# Designing a nanobody against a collagen triple helix repeat protein

The target was Collagen triple helix repeat (20 copies), from Eubacteriales.

Target sequence: MKCSDYCTQQTGCPGQQPCRRGPRGRNGRPGPPGPQGEPGPAGPQGPAGEQGPAGGTDDFLSAYATPPQTGADGTDLIFDRNGAVSGNAISHAANSPDVVLQEPGTYYVSFQASVSPGTGASVPASIRLYLTENGSEVAGASAVHTFTAQGTTAVLPFSQIVQVTDAPATLNVAAQGGSFVYGETNLSVVKIR

Starting nanobody, numbered sequentially along the chain: QVKLEESGGGLVQAGRSLRLSCAASEHLSRYLAMGWFRQAPGKERESVAVIDSDDGSTSYADSVKGRFTISRDNAKKTLYLQMNSLKPEDTAVYYCAAEDRRTIEFDSWGQGTQVTVSS

Predicted complex (target, then binder):
Amino acid sequence: MKCSDYCTQQTGCPGQQPCRRGPRGRNGRPGPPGPQGEPGPAGPQGPAGEQGPAGGTDDFLSAYATPPQTGADGTDLIFDRNGAVSGNAISHAANSPDVVLQEPGTYYVSFQASVSPGTGASVPASIRLYLTENGSEVAGASAVHTFTAQGTTAVLPFSQIVQVTDAPATLNVAAQGGSFVYGETNLSVVKIR
Amino acid sequence: QVKLEESGGGLVQAGRSLRLSCAASEHLSRYLAMGWFRQAPGKERESVAVIDSDDGSTSYADSVKGRFTISRDNAKKTLYLQMNSLKPEDTAVYYCAAEDRRTIEFDSWGQGTQVTVSS
């Protein structure tokens, strides 16, 4: 039985950067001892609050690769092209391992690849693929398989919800274990909000 | 913490058979794979047989292919090694081990059981 559907949801990005603004602009006047000076005029009415962002899935990207490629322990998978793309919140350059989330938000991530032991690799060999965000593993977003014979193939899939608080954030699919060949590879990302 | 406990070792004449057992404290499906390893005096530990927990596929060292069979009983949480046509070069301490799904390493080991094959 292949590993599938055991991914657990995990909370998104660690750590928040503090945001600091410069000193506030002046409004109003110092306290008024003495008979001089009327109270300052009321400050202008503030602008109406901004309308909340629309919900929806206007931002998406599919990064994929069809030809077989080699992979090894400690390397990231490469996606040679894009399929469907909408919006600017998610970017990927051709032949890059990097899918970059350009905006804070909540994203759905789905992945699969067909994997075989590398030519000449010893069996049994275990191969694990897992999602990283800025180099840190995203819990529950992994798939693993032990190959007991050369020339066999397994599909390694996972999916996860990723929350991004500090953009940009780079997603990669990293590899652990013996050498392998991968193809029919897809990483699809949709911004939920 | 998983516990693995081997049994069934002993002294046996060449050409005879033994069956090793490994009792696990957890369901075997929790591991990525389980296996039997052995270490002869003065030699490094080597893989003998491995069984994948998900699909039951097996792999054997060349030196034991056709003679040894790895199997399991999930209801009893037990891994087996049937060793037929034993040879003096099979003399070793035999270990049961389980491979962690996250580290993908065999990092749970039993204490070992001695198998001695006399010529």

All structures and binding outcomes here were computed, and none was measured.

## 1. Mutant E99R

The first swap reversed the charge of binder E99 in CDR3, whose contacts were unknown because the starting nanobody could not be placed reliably on the target. Introduced into this parent sequence, E99R impaired predicted binding. The mutant's placement was also uncertain, so no contact explained the result. E99 stayed.

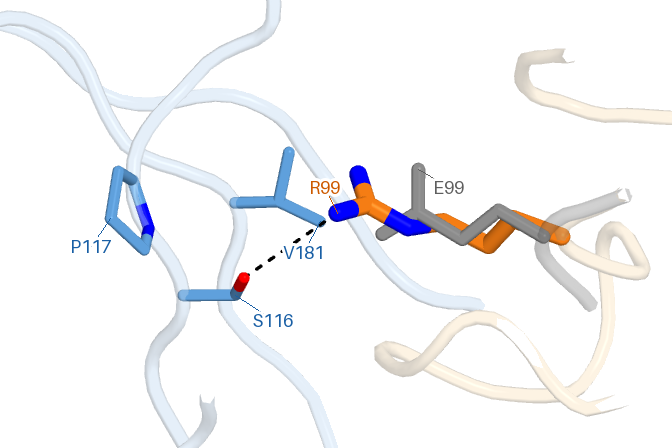
E99R near target S116, P117 and V181, with the old binder overlaid on the new pose, the old side chain gray, the new one orange and target residues blue. Throughout, dashed lines are the polar contacts of just the one model drawn; the text goes by what most predictions agree on, which may be fewer bonds.

## 2. Mutant L32V

Binder L32 in CDR1, also without assignable contacts, was shortened to valine. In the L32V mutant, the modelled bond with the target was stronger than in the parent sequence. A well-defined complex emerged, with V32 resting against target V144, H145 and T146. The compact, branched side chain probably fitted this strand better than leucine. This mutant became the parent sequence.

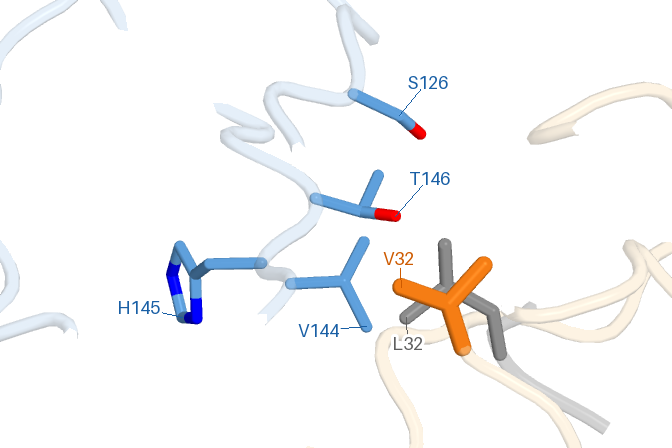
L32V beside target S126, V144, H145 and T146.

## 3. Mutant R102I

Isoleucine replaced binder R102 in CDR3. The arginine had lain against target R128 despite their like charges, formed a salt bridge with target E137, and made a backbone hydrogen bond to target Q176. Assessed against the target, R102I showed a large loss in predicted affinity. No reliable binding geometry remained, perhaps because a short hydrocarbon could not suit these charged surroundings. The swap was dropped.

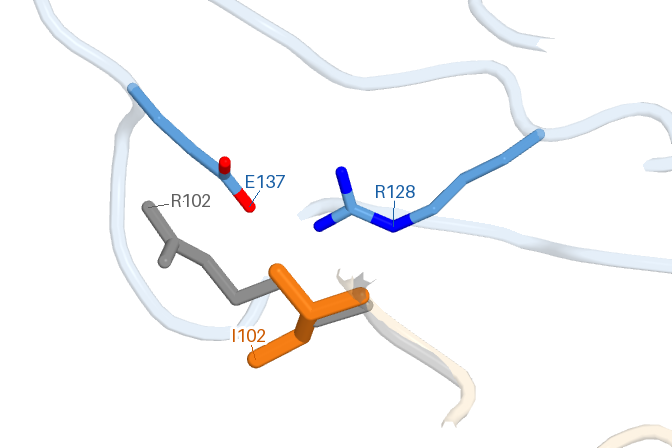
R102I overlaid on the parent pose, near target R128 and E137.

## 4. Mutant E99H/R101F

Two charged CDR3 residues were swapped for aromatic ones. Binder E99 had hydrogen-bonded to target S126, while binder R101 had leaned on target V144 and made a backbone hydrogen bond to target R128. The E99H/R101F pair reduced computed affinity for the target. The mutant's position became uncertain. Disturbing the bond to S126 was one possible cause, but neither swap could be blamed separately, and neither was kept.

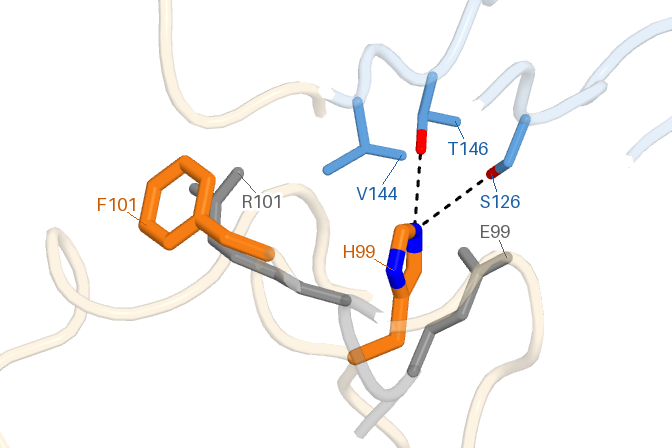
E99H/R101F with target S126, V144 and T146.

## 5. Mutant I104L

Binder I104 in CDR3, nestled against target S126, R128 and Q176, became leucine. Were I104L adopted, the prediction was that the target would be held far more weakly. The nanobody no longer had a dependable placement. Since the two residues are isomers with similar hydrophobicity, the loss suggested that shape mattered, including isoleucine's branch next to the backbone. I104 remained.

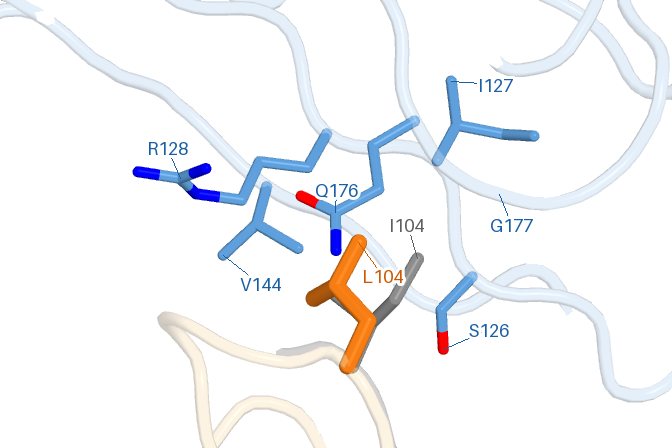
I104L overlaid on the parent pose, among target S126, R128, V144 and Q176.

## 6. Mutant Y31R/S57G

Binder Y31 in CDR1, which had no persistent target contact, became arginine. Binder S57 in CDR2, which touched and hydrogen-bonded to target T148, became glycine. The binder bearing Y31R/S57G far outperformed the parent sequence in predicted binding.

R31 found no lasting partner either, and G57 only grazed T148. Elsewhere, binder D54 gained a hydrogen bond to target H145, and binder R102 lost its packing against target R128. These contacts did not readily explain the gain. Glycine may have relaxed the loop, but its effect was not separated from that of R31. Both swaps were carried forward.

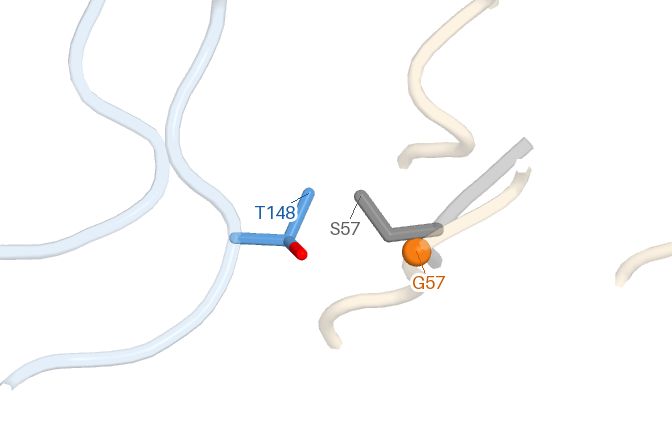
S57G next to target T148.

## 7. Mutant D52N

Binder D52 in CDR2, hydrogen-bonded to the backbone of target T146, was exchanged for its neutral amide counterpart. Swapped into the parent sequence, D52N greatly boosted predicted binding. N52 kept the hydrogen bond and also packed against T146. Binder S59 gained contact with target P124, while the bond from binder D54 to target H145 disappeared. An amide is generally less costly to bury than a carboxylate, which may have let CDR2 sit closer. D52N joined the parent sequence.

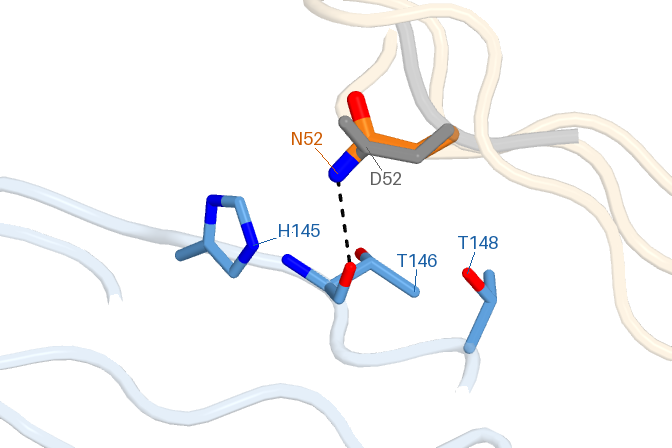
D52N with target H145, T146 and T148.

## 8. Mutant V50L/I104T

Binder V50 in CDR2, which rested on target P124, grew to leucine, and binder I104, against target S126, R128 and Q176, became threonine. In the V50L/I104T mutant, the computed grip on the target was much weaker than in the parent sequence. No trustworthy complex formed in the model. Crowding at the proline, poorer nonpolar packing at position 104, or both could have been responsible. The pair was discarded.

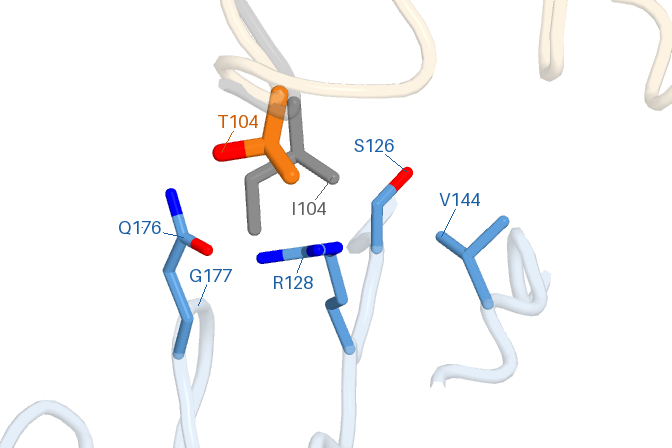
I104T overlaid on the parent pose, among target S126, R128, V144 and Q176.

## 9. Mutant S59T/I104V

Binder S59 in CDR2, touching target P124 and T148, gained a methyl group, while binder I104, on target S126, R128 and Q176, lost one. Evaluated against the target, S59T/I104V gave a loss in predicted affinity.

T59 kept both neighbours, reached target V123 and hydrogen-bonded to the backbone of T148. V104 retained isoleucine's partners, and binder R102 gained a backbone hydrogen bond to target R128. Thinner packing by valine may have outweighed these additions, though this mutant alone could not show that. Neither swap was kept.

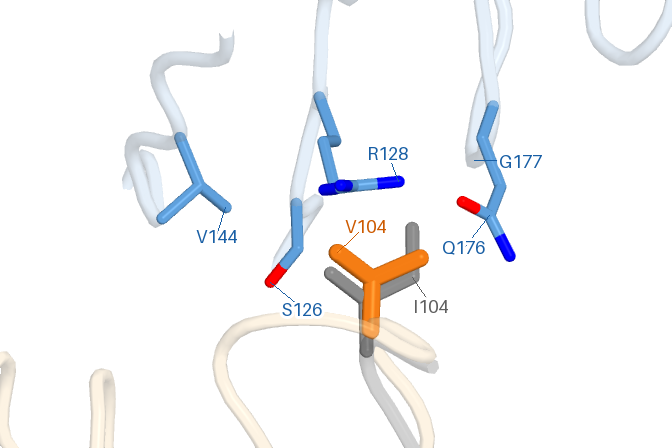
I104V among target S126, R128, V144 and Q176.

## 10. Mutant D55E

Binder D55 in CDR2, which only brushed target H145, was lengthened by one carbon. The D55E swap was essentially neutral with respect to predicted affinity. E55 remained just as peripheral, which probably explained the tolerance. Binder D54 now packed against H145 and regained its hydrogen bond there, without evident benefit. The parent sequence kept D55.

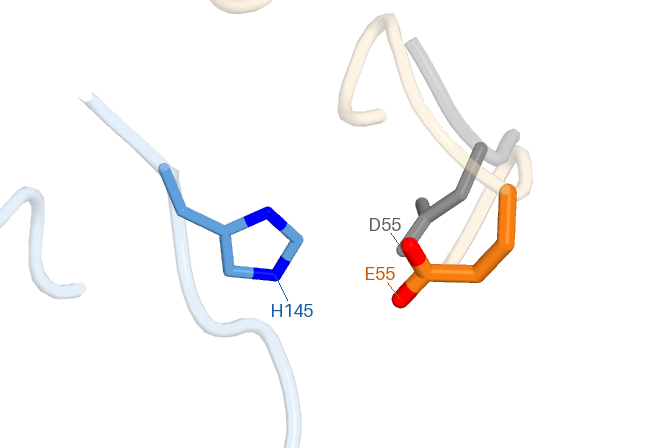
D55E beside target H145.

## 11. Mutant I104V

Valine was next tried alone in place of binder I104, which lay against target S126, R128 and Q176. With I104V adopted, the target would be expected to be held more weakly. V104 touched the same residues, and binder R102 again gained a backbone hydrogen bond to target R128. This swap was therefore enough to cause a loss without S59T. Valine probably preserved the pose by sharing isoleucine's branching and nonpolar character, yet filled the space less well. Isoleucine was retained.

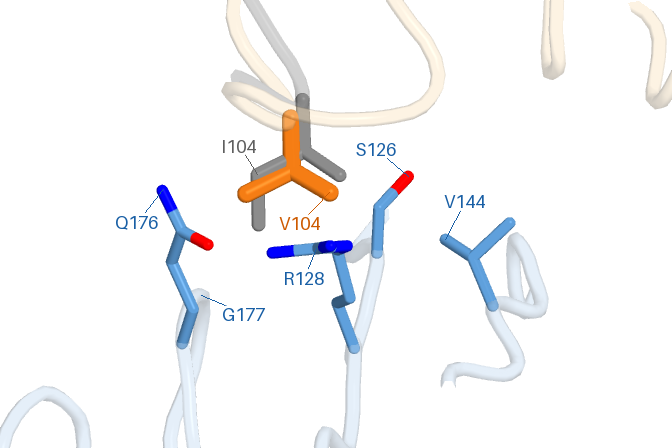
I104V with target S126, R128, Q176 and G177.

## 12. Mutant N52L

Leucine replaced binder N52, which sat against target T146 and hydrogen-bonded to its backbone. The binder bearing N52L fell far short of the parent sequence in modelled binding. Its orientation on the target became unreliable. Leucine resembles asparagine in outline, but its side chain cannot hydrogen-bond, so the likely cost was the bond that both aspartate and asparagine had made. N52 stayed.

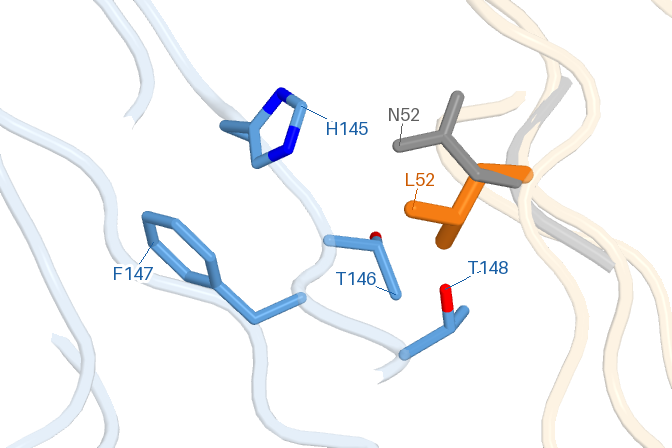
N52L overlaid on the parent pose, along target H145, T146, F147 and T148.

## 13. Mutant V50H

Binder V50, in contact with target P124, became histidine. Placed in the parent sequence, V50H severely impaired predicted binding. The complex could no longer be modelled with confidence. A larger, polar ring probably fitted poorly against the proline. A size limit would also agree with V50L/I104T, although leucine was never tested alone. The swap was rejected.

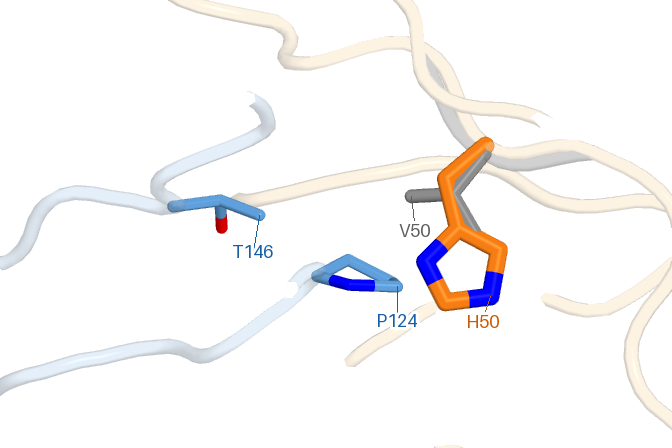
V50H overlaid on the parent pose, near target P124 and T146.

## 14. Mutant G57S/S59E

Binder G57, which skimmed target T148, reverted to serine, and binder S59, against target P124 and T148, became glutamate. In the G57S/S59E mutant, predicted binding was weaker than in the parent sequence. S57 recovered its packing and hydrogen bond with T148, and E59 added target V123 to serine's contacts. Lost loop flexibility or a charge beside nonpolar residues might have offset these additions, but the two could not be told apart. Both swaps were dropped.

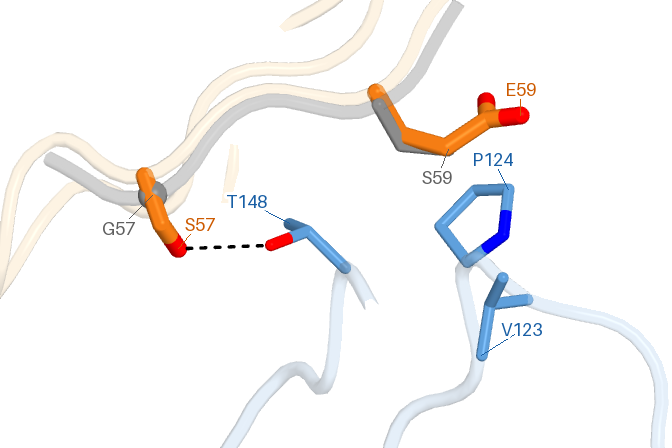
G57S/S59E with target V123, P124 and T148.

## 15. Mutant S59A

Binder S59, still against target P124 and T148, lost its hydroxyl group. Assessed against the target, S59A showed no appreciable change in computed affinity. A59 kept both contacts, suggesting that the hydroxyl contributed little and a small side chain sufficed. The parent sequence kept serine.

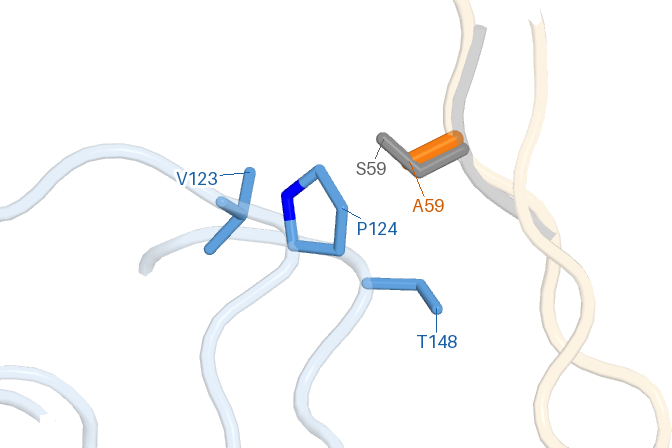
S59A beside target V123, P124 and T148.

## The resulting design

The best design was mutant 7, which carried Y31R/L32V/D52N/S57G. It was predicted to bind far better than the starting nanobody, through a confidently modelled interface.

Final sequence: QVKLEESGGGLVQAGRSLRLSCAASEHLSRRVAMGWFRQAPGKERESVAVINSDDGGTSYADSVKGRFTISRDNAKKTLYLQMNSLKPEDTAVYYCAAEDRRTIEFDSWGQGTQVTVSS

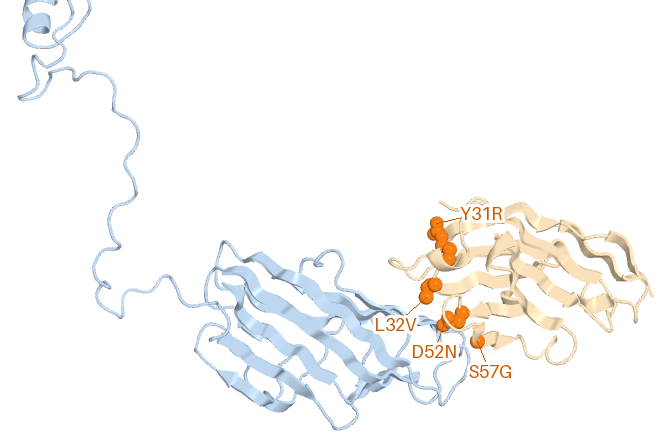
The whole final complex, with the target pale blue, the binder pale orange and side chains that differ from the start as orange spheres.

## What this target wants from a binder

The predictions favored a binder covering the target's strand residues S126, R128, V144 to T146 and Q176, along with loop residues P124 and T148.

In the binder's CDR1 and CDR2, they favored compact valines at position 32, against target V144 and H145, and at position 50, against target P124. Position 52 did best with a neutral amide bonding to the backbone of target T146, a residue that binder A33 also touched. Binder T58 made a backbone hydrogen bond to target T148, and serine or alanine sufficed at position 59. Binder R31 and G57 were supported only as a pair.

In CDR3, the predictions favored isoleucine at position 104, against target S126, R128 and Q176. They also favored arginine at position 102, which in the final model lay against target R128 and, like binder T103, made a backbone hydrogen bond to target Q176. Binder E99, bonded to target S126, and binder R101, on target V144, fared better than their joint aromatic replacement.

The swaps to avoid were added bulk at binder position 50, a charged or purely nonpolar side chain at 52, a short hydrocarbon at 102, and even conservative changes at 104. Extra contacts alone did not guarantee better predicted binding.